A tyrosine sits amid the helical binding site of human putative nucleosome assembly protein 1-like 6, offering both an aromatic ring and a hydroxyl group among hydrophobic and charged neighbours. The binder is a helical miniprotein of 87 residues.

Target sequence: MMEGLGEHSTAGEMGPLLGAVAATASPQSLMEYSSDADFIESLPLVVKYRVYTLKKLQAKCAVLEAKYLREFHSVERKFATIYGPLLEKRRQITNALYEPTKEECER

Starting binder: LVELLRAFVRLAERTLRMVAEAPDVDPEAMKRRVRRVMRLYPQVKAAVAADDDDDDEDEAAELRRLMREAQRLYQRLKRALEELERQ

Predicted complex (target, then binder):
């Protein structure tokens, strides 16, 4: 849910606001390198590191899941190859009824 | 049929690896994935049982080896599911 517009303040409403918003308002941080840019940059480094670590782990999980799905579909395809003729035959027999999915038959 | 069994063994191994390596981010999803693979096992077993190898001695030996491996992996999946359920 959050992402639908995770602050979308940027990504969606106009799309192009990304760069402008990030840079607008107070690009002064760039001009006032004499200010506490170091302090702002170092704001909860530990928290930033933990967030990056979590995102990295989530990306790893996504890769692992994708490989799992690929192998799972490979098994399904092999089942279809072995049983496809039989399933087609059964389907032809029930063809007289033309039953769609169970969901459509029920409300 | 040998290819189906090899595919299942590979899927089971990858599933176990995923359980072991993935962070515990969404245990319910992980249980679901393990259960889906475990549900395939009876179907694979039935397909192998229905295959009457008339004769192909090499294929029959490979099927037996793969079937033993599949059964072992199935038991490991069952234990992994039990561990996930304790969470």
């Amino acid at each position: 849910m959050m992402e639908g517009l995770g602050e979308h303040s940027t990504a969606g409403e106009m799309g192009p606001l990304l760069g402008a918003v990030a840079a607008t308002a107070s690009p002064q941080s760039l001009m006032e390198y004499s200010s506490d840019a170091d302090f702002i940059e170092s704001l909860p480094l530990v928290v930033k590191y933990r967030v990056y670590t979590l995102k990295k782990l989530q990306a790893k999980c996504a890769v692992l899941e994708a490989k799992y799905l690929r192998e799972f579909h490979s098994v399904e395809r092999k089942f279809a190859t072995i049983y496809g003729p039989l399933l087609e035959k059964r389907r032809q027999i029930t063809n007289a009824l033309y039953e769609p999915t169970k969901e459509e038959c029920e409300r | 049929l040998v290819e189906l069994l090899r595919a299942f063994v590979r899927l089971a191994e990858r599933t176990l690896r995923m359980v072991a390596e993935a962070p515990d981010v969404d245990p319910e999803a992980m249980k679901r994935r393990v259960r889906r693979v475990m549900r395939l096992y009876p179907q694979v077993k039935a397909a192998v049982a229905a295959d009457d190898d008339d004769d192909d001695e090499d294929e029959a030996a490979e099927l037996r080896r793969l079937m033993r491996e599949a059964q072992r992996l199935y038991q490991r999946l069952k234990r992994a599911l039990e561990e996930l359920e304790r969470q």

All structures and binding effects here are computed, not measured in a laboratory. Each variant makes substitutions in the current lead, the best binder so far.

## Variant 1

Binder M18 touches target L64 and Y68, R33 meets target Y68 and forms a salt bridge with E65, and A50 and D53 have no steady partners. What does M18L+R33M+A50M+D53E do?

Prediction: The set is predicted to weaken binding. No reliable binding arrangement emerges, so contacts cannot identify the cause.

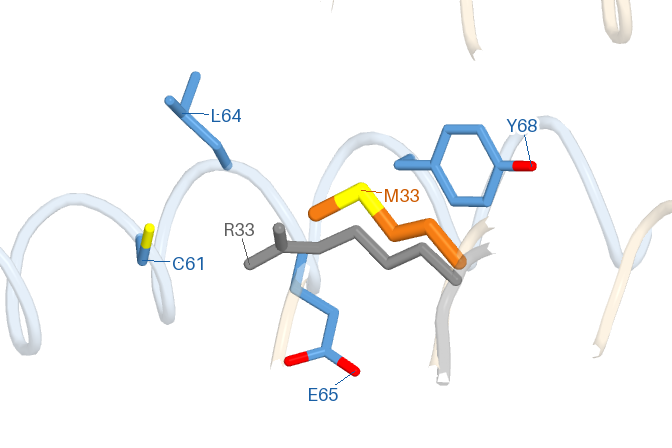
R33M beside target C61, L64, E65 and Y68 (blue), with the old side chain (gray) overlaid on the pose of the new (orange). Dashes in these pictures mark polar contacts in a single prediction; the text counts only contacts that most of the models share.

## Variant 2

What happens with only R33M+A50M, replacing the arginine that meets target E65 and Y68 and an alanine without steady contacts?

Prediction: This pair is also predicted to weaken binding. Its placement is uncertain, though losing the charge that pairs with target E65 may contribute.

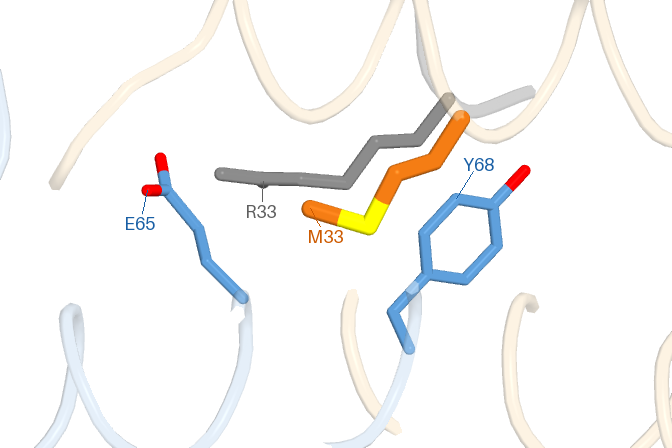
R33M near target E65 and Y68, with the old binder superimposed.

## Variant 3

Binder L4 rests against target K78, F79 and I82, and binder L40 against target F72 and V75. How does L4F+R33M+L40M+A50M fare?

Prediction: It is predicted to destabilize the complex. Without a dependable structure, no single substitution can be blamed.

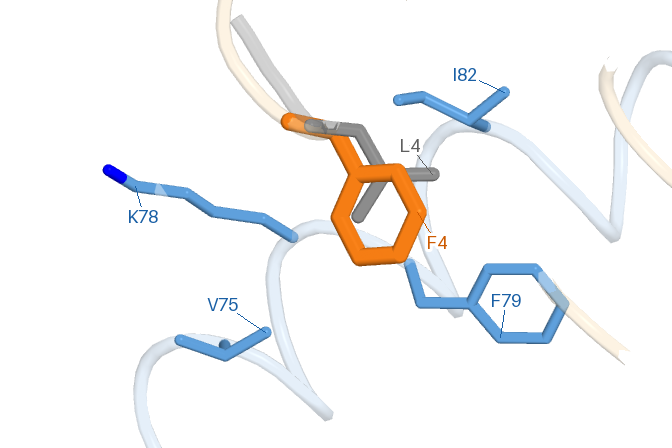
L4F among target V75, K78, F79 and I82, with the old binder overlaid.

## Variant 4

What does M18L do alone, where the methionine touches target L64 and Y68?

Prediction: The substitution is predicted to weaken binding. The binder's position is unresolved, but branched leucine may fit less easily than flexible methionine.

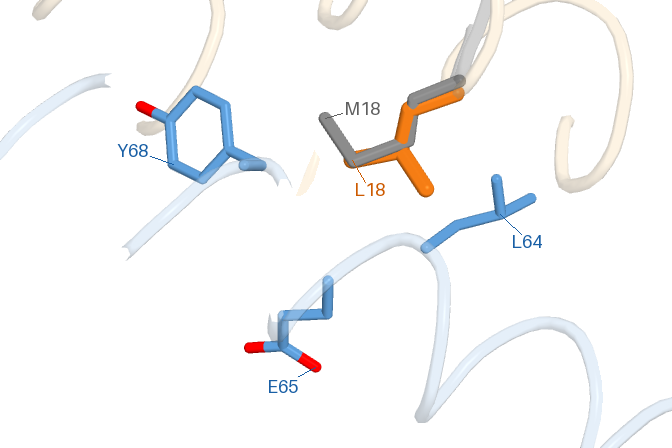
M18L near target L64, E65 and Y68, with the old binder superimposed.

## Variant 5

Binder V37 lies against target Y68 and F72. What follows from L4F+R33M+V37T+A50M, which changes it alongside three familiar positions?

Prediction: The combination is predicted to strengthen binding slightly and becomes the current lead. T37 hydrogen-bonds to target Y68, F4 adds target V75, and M50 reaches target L86. Binder R32 takes over the salt bridge to target E65. Variant 3 differs only at positions 37 and 40, suggesting that threonine's hydroxyl, keeping L40, or both are helpful.

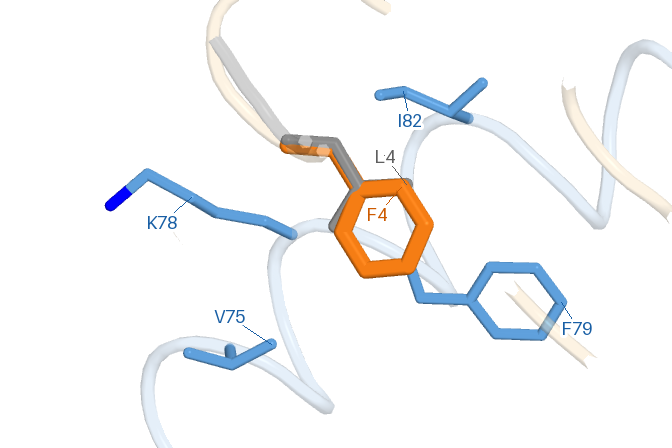
L4F against target V75, K78, F79 and I82, with the old binder overlaid.

## Variant 6

Binder L1 grazes target I82, while M18 now rests on target L64. What is the effect of L1M+M18Q?

Prediction: The pair is predicted to stabilize the complex and is carried forward. M1 settles against target I82, and Q18 keeps the contact with target L64. Closer terminal packing or an unbranched polar side chain at 18 could be responsible.

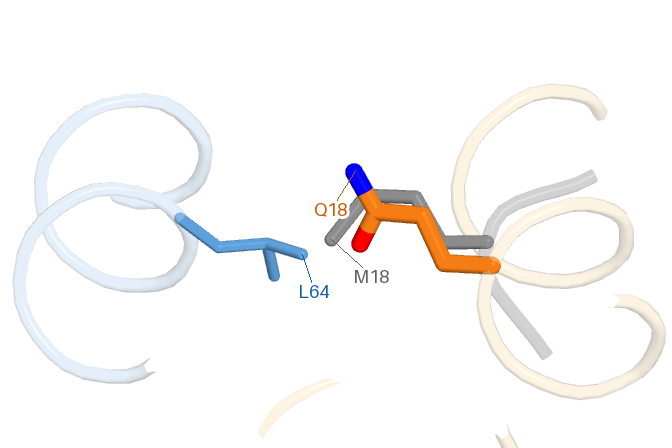
M18Q beside target L64.

## Variant 7

Binder D58, in the third helix, has no lasting contact with the target. Does D58E matter?

Prediction: Modelled binding is essentially unchanged, and the current lead stays. Some contacts shift elsewhere, but E58 keeps the same charge and still has no partner, which probably explains the result.

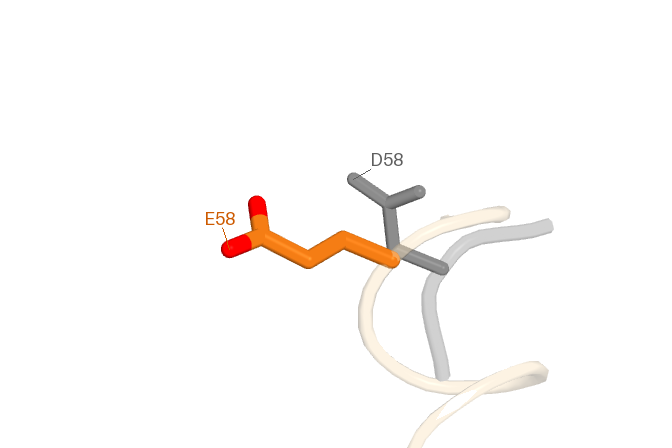
D58E, with no target residue near enough to draw.

## Variant 8

Binder F8 only brushes target V75. What does F8V do?

Prediction: The complex is predicted to be about as stable, so F8 stays. Valine brushes the same residue, suggesting that the ring adds little to this interface.

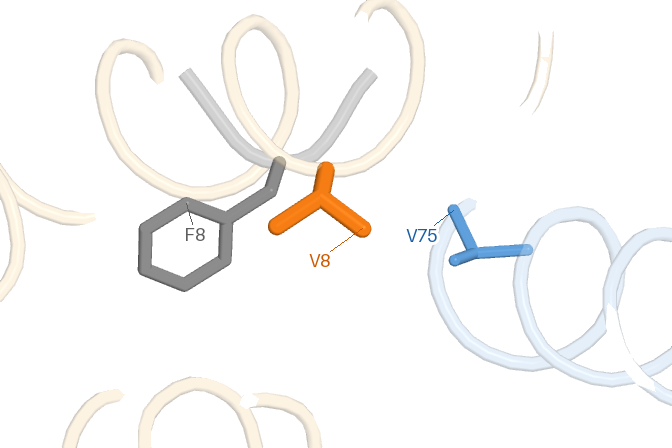
F8V next to target V75.

## Variant 9

Binder E3 and R10 lightly touch target K78 and E71, respectively. L11 nestles among target Y68, E71, F72 and V75, while binder M30 lacks a steady partner. How does E3R+R10K+L11F+M30Y compare?

Prediction: Binding is predicted to hold level, and the set is not adopted. F11 keeps leucine's partners, Y30 reaches target C61 and L64, and binder R3 and K10 make no lasting contacts. Position 11 apparently has room for a ring.

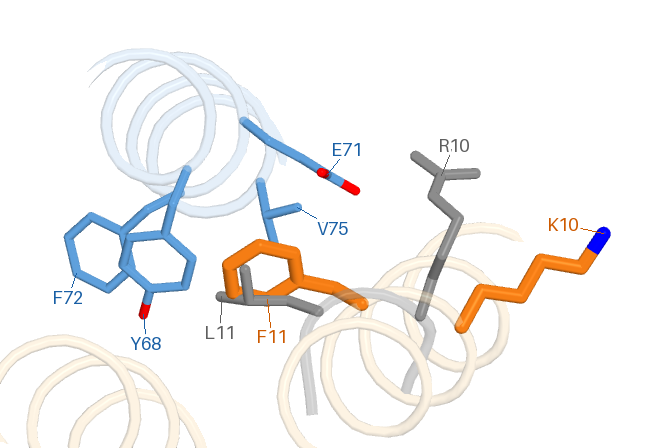
L11F and R10K with target Y68, E71, F72 and V75.

## Variant 10

Binder Q18, M33 and Q43 touch target L64, Y68 and F79, respectively, and M50 touches target Y83 and L86. What comes of Q18M+M33R+Q43V+M50A?

Prediction: Little change in binding is expected, and the current lead stands. The binder shifts, R33 regains its salt bridge to target E65, and M18 adds target Y68. V43 keeps its partner, but A50 loses contact. Gains and losses may cancel.

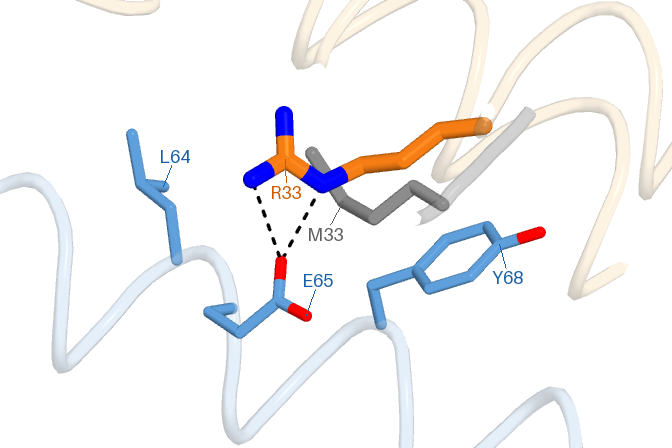
M33R near target L64, E65 and Y68.

## Variant 11

Binder R14 forms a salt bridge with target E71. What happens with R14S?

Prediction: Computed stability is about the same, and R14 is retained. Serine hydrogen-bonds to target E71, while binder D51 gains a salt bridge to target K89, perhaps compensating for the lost charge pair.

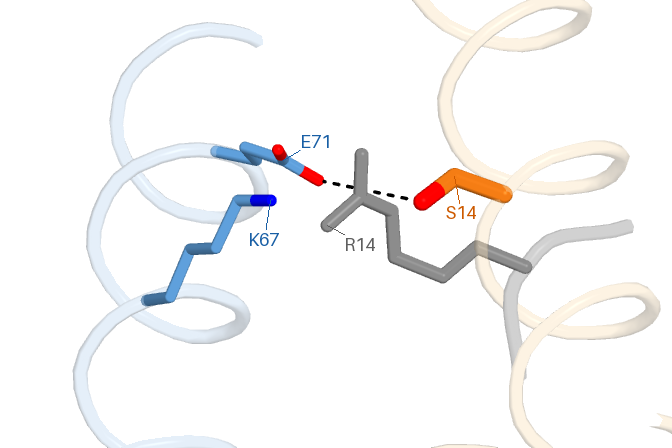
R14S beside target K67 and E71.

## Variant 12

Binder F4 sits among target V75, K78, F79 and I82, and R36 lies along target Y68, L69 and F72. How does F4K+R36M fare?

Prediction: It is predicted to weaken binding, though with some doubt, and is set aside. M36 keeps arginine's packing partners, whereas K4 loses target V75. A positive charge in a hydrophobic patch beside target K78 may be unfavorable, but neither substitution is tested alone.

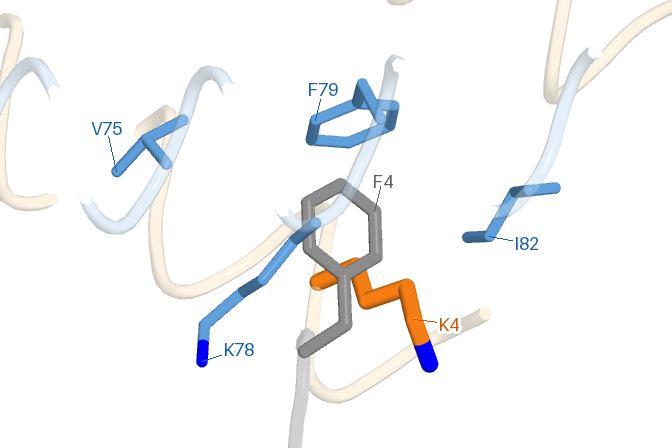
F4K among target V75, K78, F79 and I82.

## Variant 13

Binder A7 touches target K78, at the edge of F4's patch. Q43 meets target F79, and M50 target Y83 and L86. What does F4Y+A7E+Q43V+M50Q do?

Prediction: It is predicted to leave binding much as it is and is not kept. E7 forms a salt bridge with target K78, but Y4 loses target V75, Q50 loses target Y83, and V43 only grazes target F79. Reduced packing may offset the new attraction.

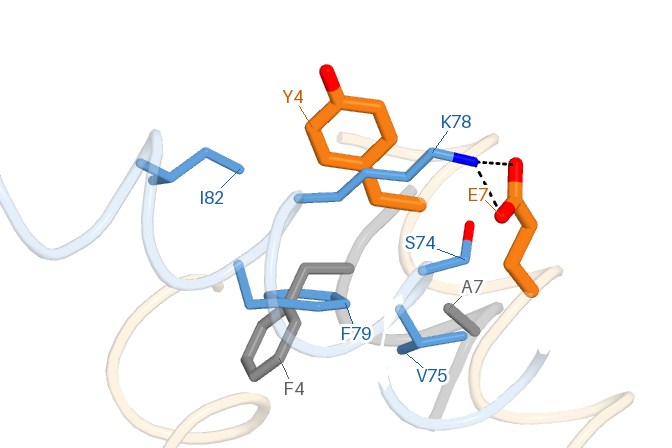
F4Y and A7E with target S74, V75, K78, F79 and I82.

## Variant 14

Binder F4 and A7 share the patch around target K78, while Q18 and M33 touch target L64 and Y68, respectively. What follows from F4V+A7I+Q18S+M33W?

Prediction: These substitutions are predicted to destabilize the complex greatly. No trustworthy arrangement results. Valine and isoleucine, both branched near the backbone, might strain the first helix or fit poorly, but this is conjecture.

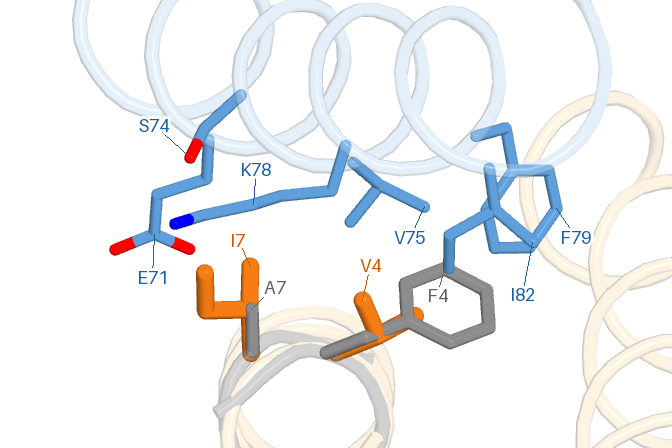
F4V and A7I near target E71, S74, V75, K78, F79 and I82, with the old binder overlaid.

## Variant 15

Binder M33 lies against target Y68 and hydrogen-bonds to it through the backbone. What does M33W do alone?

Prediction: Expected binding hardly moves, and M33 stays. Tryptophan preserves those interactions and adds target L64 and E65. The predicted loss in variant 14 therefore probably involves its other substitutions.

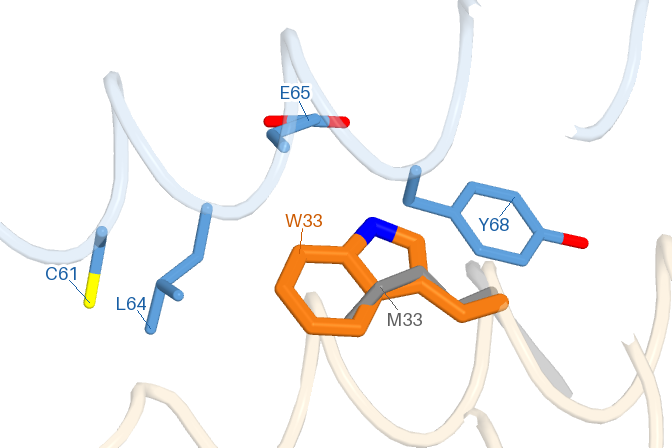
M33W beside target C61, L64, E65 and Y68.

## Variant 16

Binder T15 skims target Y68, and A47 rests on target F79. What is the effect of T15N+A47K?

Prediction: The pair is predicted to weaken binding sharply. Its contacts cannot be reliably assigned. Lysine may crowd the hydrophobic surface around target F79, or asparagine may disturb the first helix.

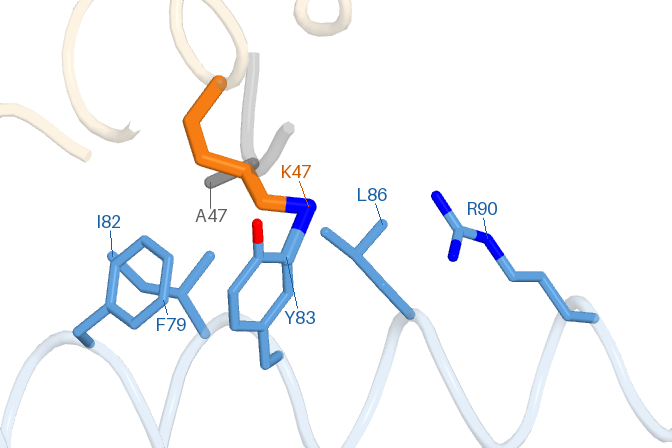
A47K with target F79, I82, Y83, L86 and R90.

## Variant 17

Binder M33 and T37 both hydrogen-bond to target Y68. How does M33I+T37S compare?

Prediction: No appreciable change in stability is predicted, so the current lead remains. The hydrogen bonds persist, plausibly because serine retains a hydroxyl and position 33 bonds through its backbone.

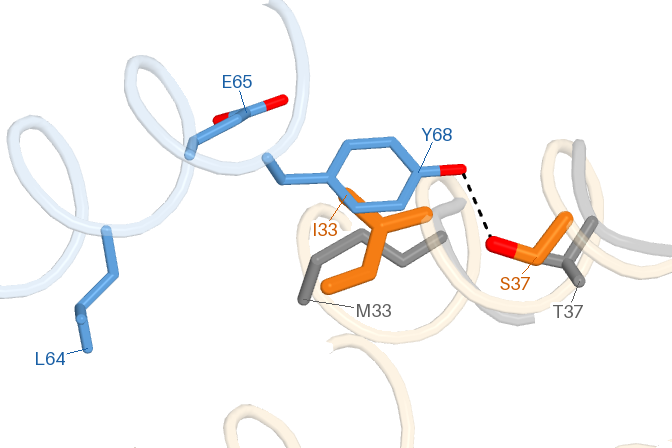
M33I and T37S near target L64, E65 and Y68.

## Variant 18

Binder Q43 leans on target F79. What does Q43K do?

Prediction: Lysine is predicted to strengthen binding slightly and joins the current lead. It touches the same ring, so contacts alone do not explain the gain. Attraction to nearby target E76 is one possibility, although no salt bridge appears.

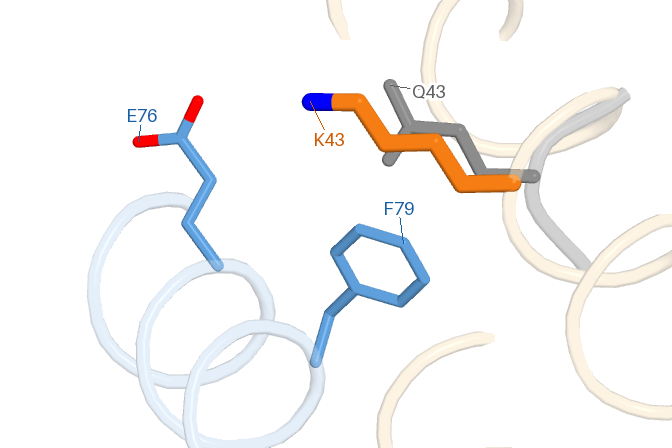
Q43K beside target E76 and F79.

## What the predictions favor

The best design is variant 18, carrying L1M+L4F+M18Q+R33M+V37T+Q43K+A50M. It is predicted to bind far better than the starting binder, with moderate confidence in the modelled interface.

Final binder: MVEFLRAFVRLAERTLRQVAEAPDVDPEAMKRMVRRTMRLYPKVKAAVAMDDDDDDEDEAAELRRLMREAQRLYQRLKRALEELERQ

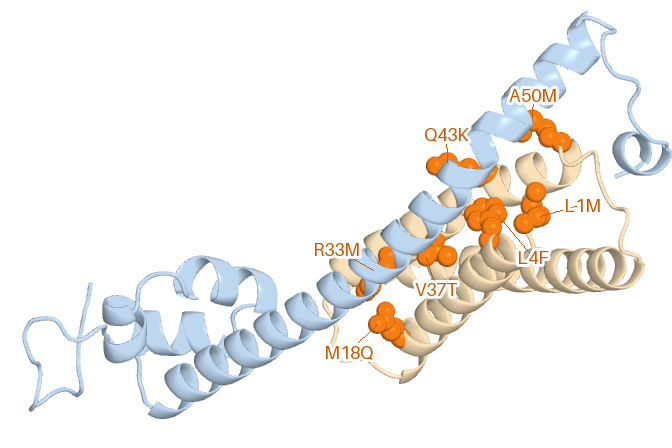
The final complex, with the target pale blue, the binder pale orange and side chains that differ from the start as orange spheres.

The predictions favor two binder helices covering the target's hydrophobic stripe. Around target Y68, F72 and V75, they support leucine or phenylalanine at binder position 11, leucine at 40, and a small hydroxyl-bearing residue at 37. In that setting, position 33 accepts varied side chains while its backbone bonds to target Y68.

Toward target F79, I82 and L86, the favored binder has methionines at 1 and 50, an aromatic ring at 4, alanines at 7 and 47, and lysine at 43. Salt bridges line the edges: binder R14 with target E71, D24 with target K60, R32 and R36 with target E65, and D52 with target K89. The first of these appears replaceable.

The predictions argue against leucine at binder position 18, where unbranched glutamine or methionine is accepted. They also disfavor R33M+A50M alone in the starting binder, T15N+A47K, F4V+A7I+Q18S+M33W and, less certainly, F4K+R36M, although those cautions apply to the combinations rather than to any single substitution.